# Designing a minibinder against an RsbRD N-terminal domain protein

The target is the RsbT co-antagonist protein RsbRD N-terminal domain-containing protein from Desulfobacterales.

Target sequence: MDSYEAFIAFSQSEKIKSALIWISHSLEQLSSFSAGEKQGAEKIIRTLLGMIAHETHLSRRLARGETWKEVAKHIDQAMVMIYSGVPQEATFHLTRALTQVTSISHESMSVLKEKGFFENEE

Starting binder sequence: SKKKLAKIAIESYETSFKKMRKRLLEAFEEVEEDGDKKSVSAADPIFAQFLKPQTKYAKRFRRMFGSILKKEDES

Predicted structure:
Amino acid sequence: MDSYEAFIAFSQSEKIKSALIWISHSLEQLSSFSAGEKQGAEKIIRTLLGMIAHETHLSRRLARGETWKEVAKHIDQAMVMIYSGVPQEATFHLTRALTQVTSISHESMSVLKEKGFFENEE
Amino acid sequence: SKKKLAKIAIESYETSFKKMRKRLLEAFEEVEEDGDKKSVSAADPIFAQFLKPQTKYAKRFRRMFGSILKKEDES
């Protein structure tokens, strides 16, 4: 992984990771809402997840190999669950996507550290 | 160069969050137009939750590249 690839992977993975965490928290909150309340909350969740699905597919096009393929698959499955009216089932797919995107973030950060792009940090 | 790549990464990251915030605001406005009062009330804290951590993550991301940006000014 060269410096350019590592920058792209790190930037994209940190953005997608942040959004997946927010979406997962929001989906947990849905269980406390009545059916009448869920529709508005679900629209906000769908909007963010849709933007993240787009960013993940962009990452697939920019990256070499299969790095982002499984992340995109899991995010697309989470979208299917939400649009099918079973948003609680989306959490399973988002957890798998989060695990994989976190791995990409750590790997790309390690490459950037090795190449001298960071000062010593936590 | 490292400095150029770091600037591009930070600008891309910050621009993406600004676009995300704008689209989420538009989605919340659509909920206000289409939804009933209960739906709007439930959407409001969800919308607010998405806005809250953006500043924290942007600061962390920028701090990670901080030494490179400082050396740009001195080197």

All structures and outcomes here are computational predictions, untested by experiment.

## Helix 2 and the target's aromatic residues

The first design makes the mutation M64K in helix 2 of the binder, and it is expected to make little difference. Methionine lies against target F10 and F118, and lysine reaches the same rings, probably through the hydrocarbon part of its side chain. Elsewhere, binder K71 gains a salt bridge to target E119, while binder R60 loses one to target E14. The starting sequence remains the template, the best design so far and the basis for the next mutation.

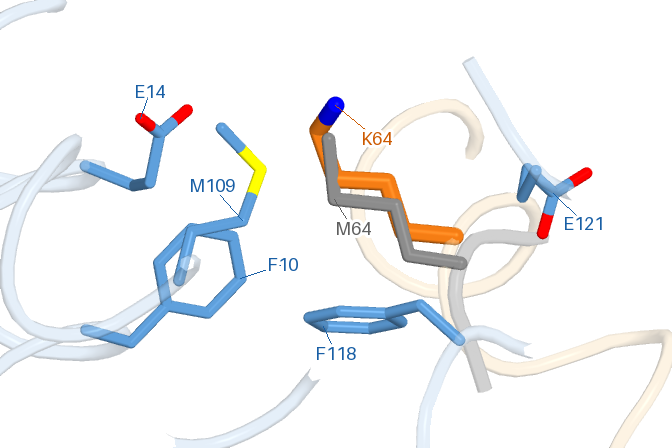
Binder mutation M64K, with the old side chain in gray, the new one in orange and target residues, including F10 and F118, in blue. The close-ups each come from a single predicted structure, whose polar contacts are dashed; the description keeps to bonds found in a majority of the models.

P53G, earlier in the same helix, is expected to help. Proline touches target W22, whereas glycine has no lasting contact with the target. Nearby, binder Q54 gains a hydrogen bond to target S18, and binder Y57 loses contact with target W22. Proline cannot donate a backbone hydrogen bond and tends to bend a helix, so its removal may let this segment settle more comfortably. P53G enters the template.

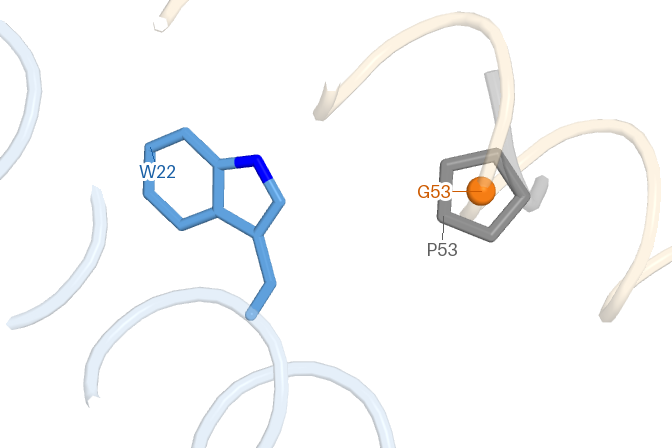
Binder mutation P53G beside target W22.

The next design, F65L, is expected to hurt badly. Phenylalanine, late in helix 2, sits among target F7, F10 and F118. With leucine, the binder cannot be placed reliably on the target, so the new contacts are unknown. Leucine is still hydrophobic, which suggests that this aromatic cluster needs the size or flat face of a ring. The template keeps F65.

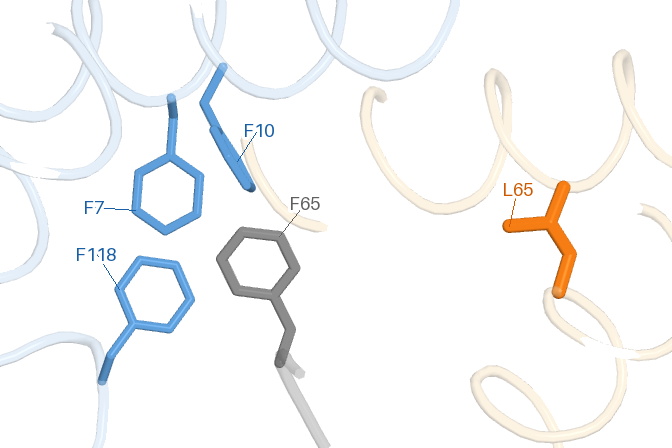
Binder mutation F65L, overlaid on the template's pose, with target F7, F10 and F118.

Q54V, in the middle of helix 2, is expected to help. The glutamine's hydrogen bond to target S18 gives way to a nonpolar contact between valine and target W22. Other contacts shift as well: binder Y13, F17 and I46 pick up target S11, K15 and I45, respectively, while binder L24 loses target T47. A compact hydrophobic group against the tryptophan may be worth more than a hydrogen bond for which water competes. The template now carries P53G/Q54V.

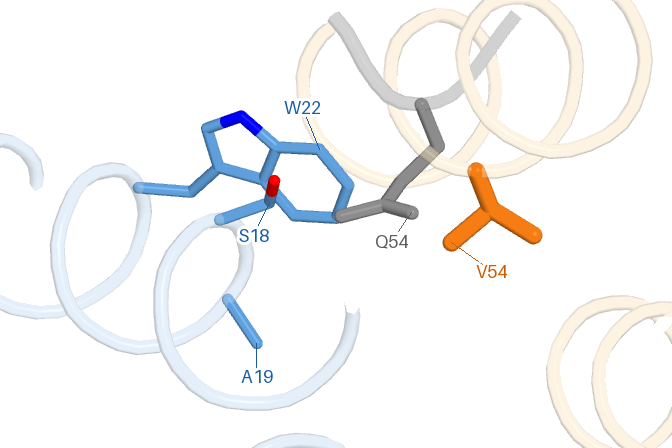
Binder mutation Q54V with target S18, A19 and W22.

Near the end of helix 2, K71R is expected to be neutral. Lysine only grazes target N120, while arginine forms a salt bridge with E119 in the same target loop. An ion pair at the edge of an interface often yields little, since both charges are already well solvated, and that may be the case here. The mutation is not kept.

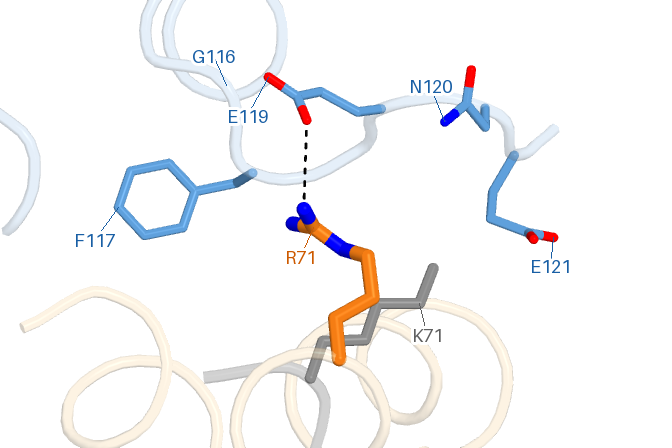
Binder mutation K71R near target E119, N120 and E121.

## Helix 1 and the patch around target F117

L24P, within helix 1, is expected to hurt a great deal. Leucine rests against target M51, and proline touches both M51 and L48 of the target, so the local contacts do not explain the loss. A likelier cause is that proline disrupts the helical backbone. The effects extend to helix 2, where binder F50 loses target I23 and S26. Leucine stays in the template.

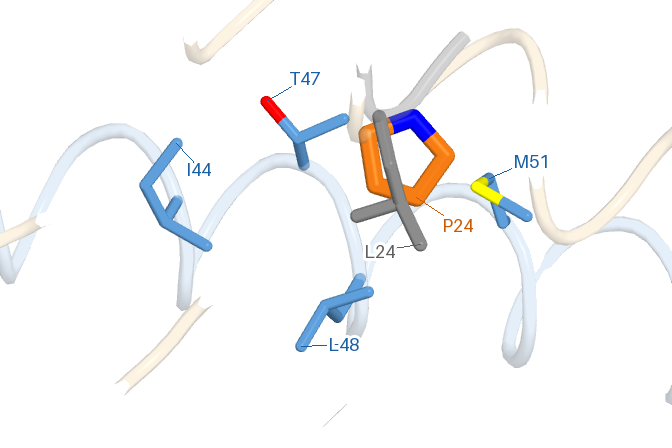
Binder mutation L24P with target I44, T47, L48 and M51.

With F65W, no real change is expected. Tryptophan keeps the phenylalanine's contacts with target F7, F10 and F118 and extends to target F117, although binder F61 loses target F10. Taken together with the leucine design, this suggests that position 65 needs a large aromatic side chain but gains nothing from the larger ring system. The template retains phenylalanine.

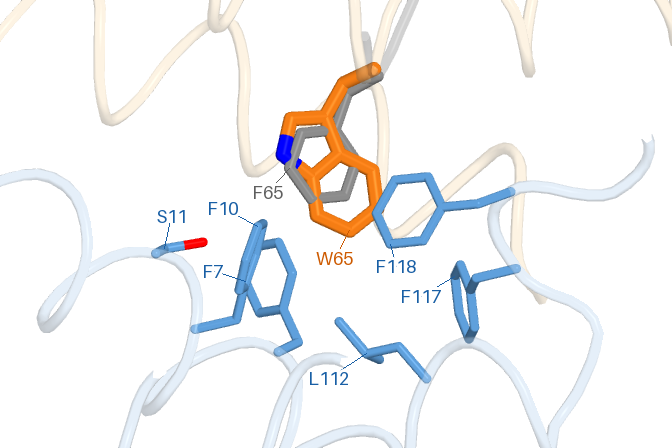
Binder mutation F65W among target F7, F10, F117 and F118.

K2L, at the start of helix 1, is expected neither to help nor to hurt. Both side chains lean on target F117, and binder I68 loses its contact with target F118. Since a charged and a hydrophobic residue serve about equally, this position is probably exposed enough to accept either. The template is unchanged.

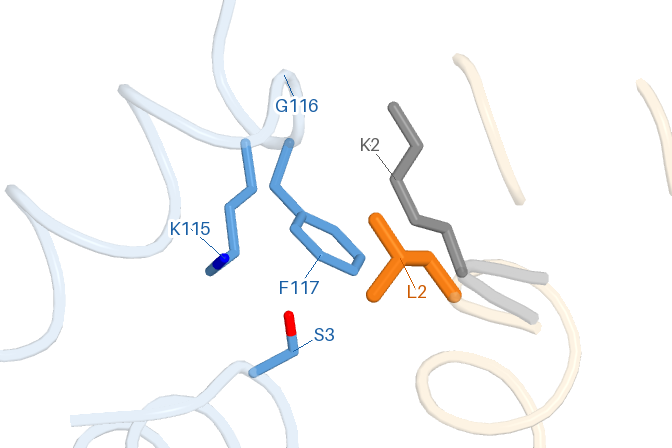
Binder mutation K2L near target S3, K115, G116 and F117.

## Helix 2 along target E14, S18 and I44

The design carrying Y57D is expected to help. Tyrosine lies along target E14 and S18 and forms a hydrogen bond to that glutamate. Aspartate instead bonds to target S18 and touches target W22. On helix 1, binder M20 gains target I52 and E55, and binder S16 regains contact with target K15.

A short hydrogen-bond acceptor suits a serine hydroxyl, and removing the bulky ring may also let helix 1 fit more closely. Notice that target S18 again has a polar partner, having lost one with Q54V. The template becomes P53G/Q54V/Y57D.

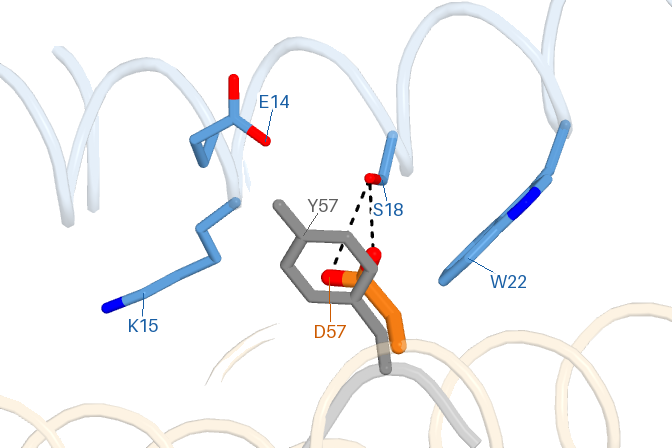
Binder mutation Y57D with target E14, K15, S18 and W22.

F47L is expected to have little effect. Both phenylalanine and leucine merely brush target I44. Binder L24 gains target T47 and L48, while binder I46 loses target F33 and I45. The same substitution is very costly at position 65, and the difference is probably that this ring contributes little to the interface. F47 remains.

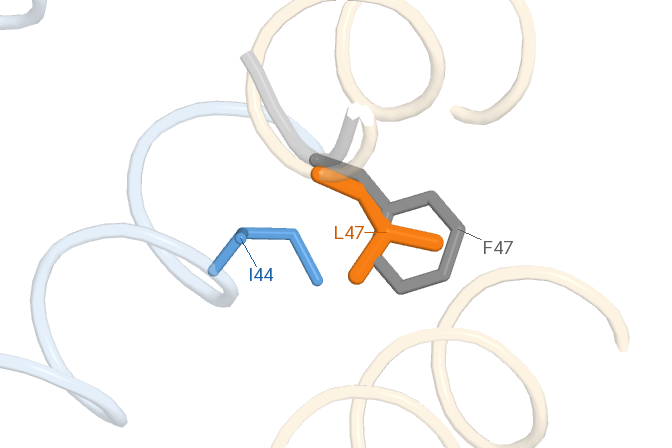
Binder mutation F47L beside target I44.

Further along helix 2, F61D is expected to hurt severely. Phenylalanine covers target F10, S11 and E14, whereas aspartate offers only a hydrogen bond to target S11. Binder Y13 also loses its hydrogen bond to the backbone of target K15. The likely cost is lost packing, compounded by a negative charge near target E14. Aspartate thus fares very differently at positions only one helical turn apart, and the template keeps F61.

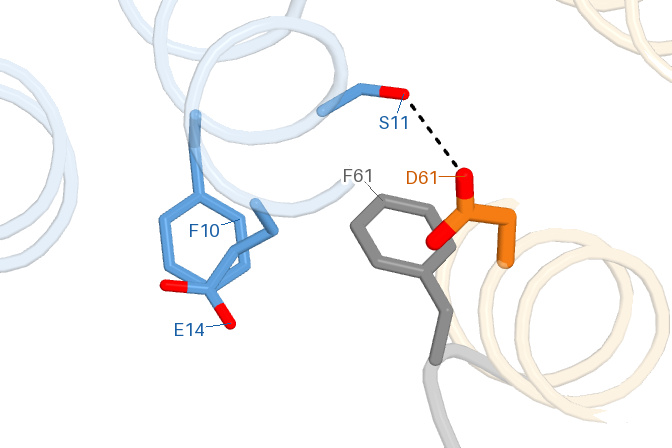
Binder mutation F61D with target F10, S11 and E14.

## Around target E37, M51 and F10

K38E reverses a charge early in helix 2 and is expected to change little. Lysine makes only marginal contact with target G36 and E37, and glutamate skims those residues and target S34. One might anticipate repulsion from target E37, but the side chain probably has room to turn toward solvent. This mutation is not carried forward.

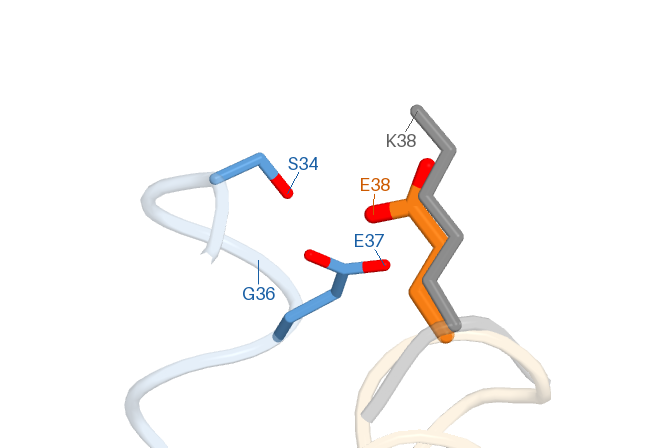
Binder mutation K38E near target S34, G36 and E37.

In helix 1, R23K is expected to leave the design much as it is. Arginine and lysine both lie against target M51. Each has a positive charge at the end of a hydrocarbon stem, and that stem is plausibly all the methionine needs. The template retains arginine.

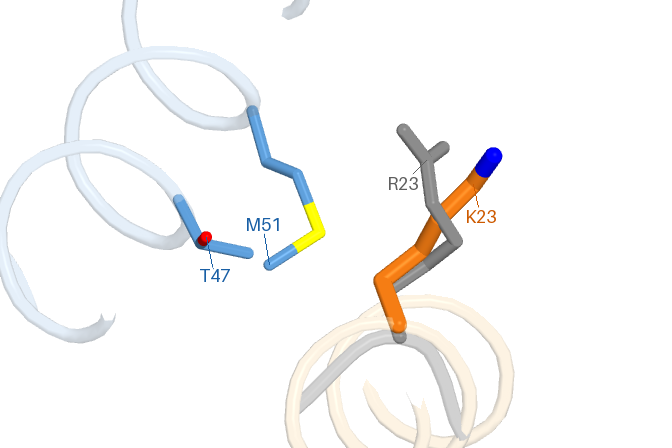
Binder mutation R23K with target T47 and M51.

F61T is expected to hurt, though less than aspartate at the same position. The ring's contacts with target F10, S11 and E14 disappear, and threonine makes no consistent contact in their place. As with F61D, binder Y13 and S16 lose interactions with target K15, and binder M20 loses target I52. Both results suggest that the ring helps seat the whole binder, with threonine perhaps less damaging because it is uncharged. Phenylalanine stays.

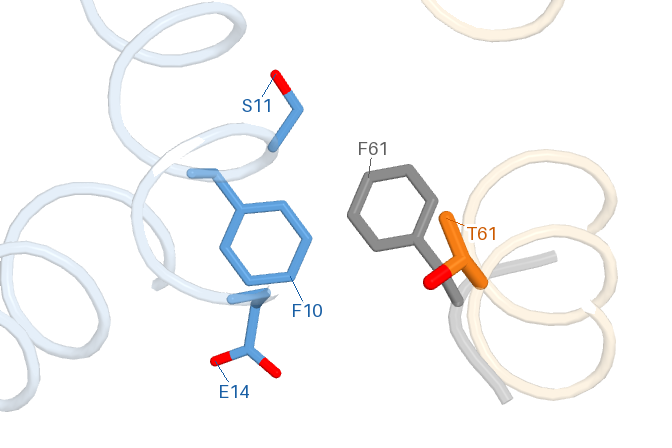
Binder mutation F61T beside target F10, S11 and E14.

## The ends of the target chain

For S67K, late in helix 2, the expected effect is negligible. Serine touches target E119, and lysine does the same without forming a salt bridge. As with K71R, offering a positive side chain to this acidic tail brings no clear benefit, perhaps because the tail is mobile and exposed. The template is left as it is.

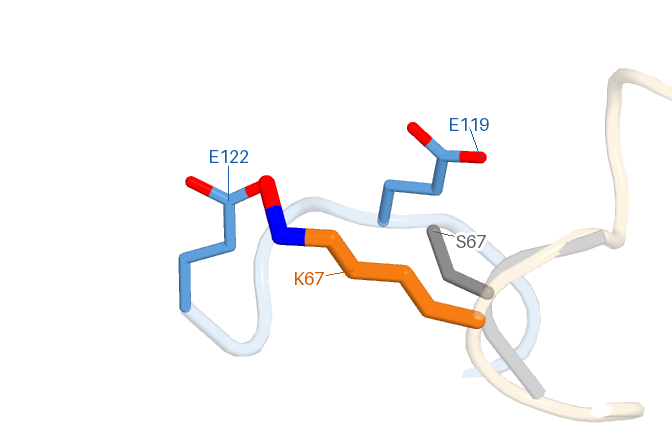
Binder mutation S67K near target E119 and E122.

L5M, early in helix 1, is expected to perform on a par with the template. Leucine contacts target S3, F7 and F117, and methionine keeps these while reaching target Y4. Either hydrophobic side chain seems adequate, and the extra reach may be offset by the cost of ordering a more flexible chain. Leucine is retained.

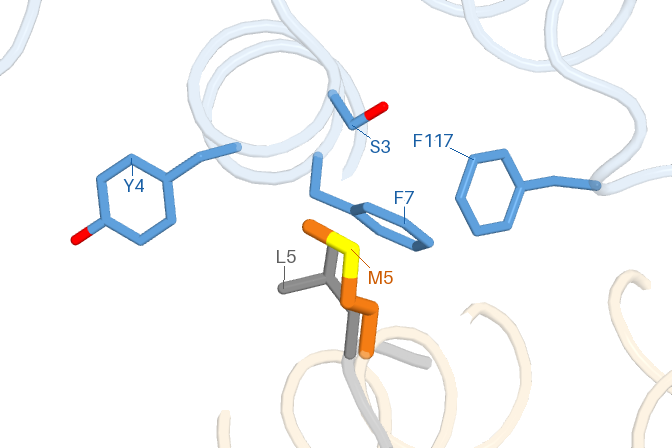
Binder mutation L5M with target S3, Y4, F7 and F117.

## The surface from target G40 to W22

A43V, in helix 2, is expected to hurt greatly. Alanine sits against target G40, and valine touches both that glycine and target I44. Far from the mutation, binder Y13 loses target S11 and its hydrogen bond to the backbone of target K15, and binder M20 loses target E55. Alanine opposite glycine lets helices approach closely, so the branched valine may act as a wedge that tilts the binder. The template keeps alanine.

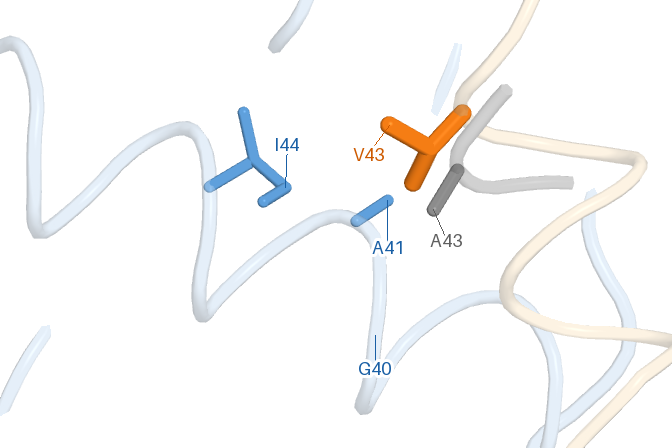
Binder mutation A43V facing target G40, A41 and I44.

F50I is expected to be roughly neutral. Phenylalanine spans target W22, I23, S26, I44, I45 and L48, of which isoleucine retains only W22 and L48. Binder M20 and L24 both gain target L48, which may partly compensate, although M20 gives up other partners. The contacts do not fully explain this tolerance. The template keeps F50.

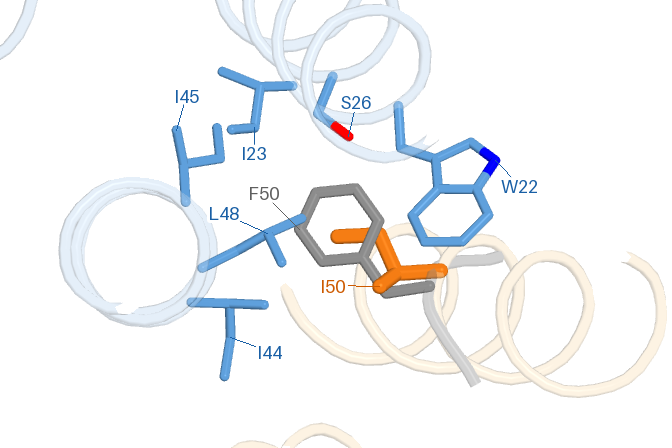
Binder mutation F50I with target W22, I23, S26, I44, I45 and L48.

## The interface as a whole

The best design is P53G/Q54V/Y57D. Together these mutations are expected to help greatly relative to the starting binder, and the interface is predicted with confidence.

Final binder sequence: SKKKLAKIAIESYETSFKKMRKRLLEAFEEVEEDGDKKSVSAADPIFAQFLKGVTKDAKRFRRMFGSILKKEDES

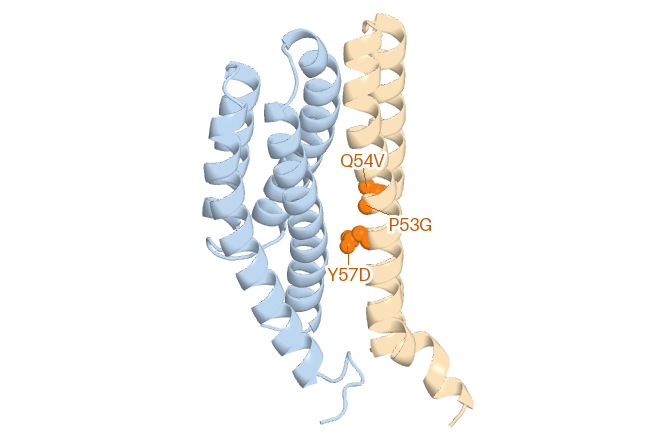
The final complex, with the target in pale blue, the binder in pale orange and the side chains that differ from the start as orange spheres.

The predictions favor a binder that brings aromatic rings to the target's F7, F10 and F118 cluster. Binder position 65 accepts phenylalanine or tryptophan but not leucine, and position 61 prefers phenylalanine to threonine and especially to aspartate. Position 50 also meets a broad hydrophobic surface, but there isoleucine serves about as well as a ring.

Around target S18 and W22, smaller side chains are favored: glycine in place of proline at binder position 53, a compact hydrophobic valine at 54 and a short hydrogen-bonding aspartate at 57. Each gain is seen on top of the preceding ones, so the later mutations may depend on the earlier. Opposite target G40, position 43 does much better with alanine than with valine. Helix 1 supplies M20 and L24 against target M51, and appears to need an undisturbed backbone at position 24.

The mutations tried at binder positions 2, 5, 23, 38, 47, 64, 67 and 71 make little predicted difference, even when they add a contact or a salt bridge. What the predictions argue against is removing the rings at 61 and 65, adding bulk at 43, and having proline within the helices at 24 or 53.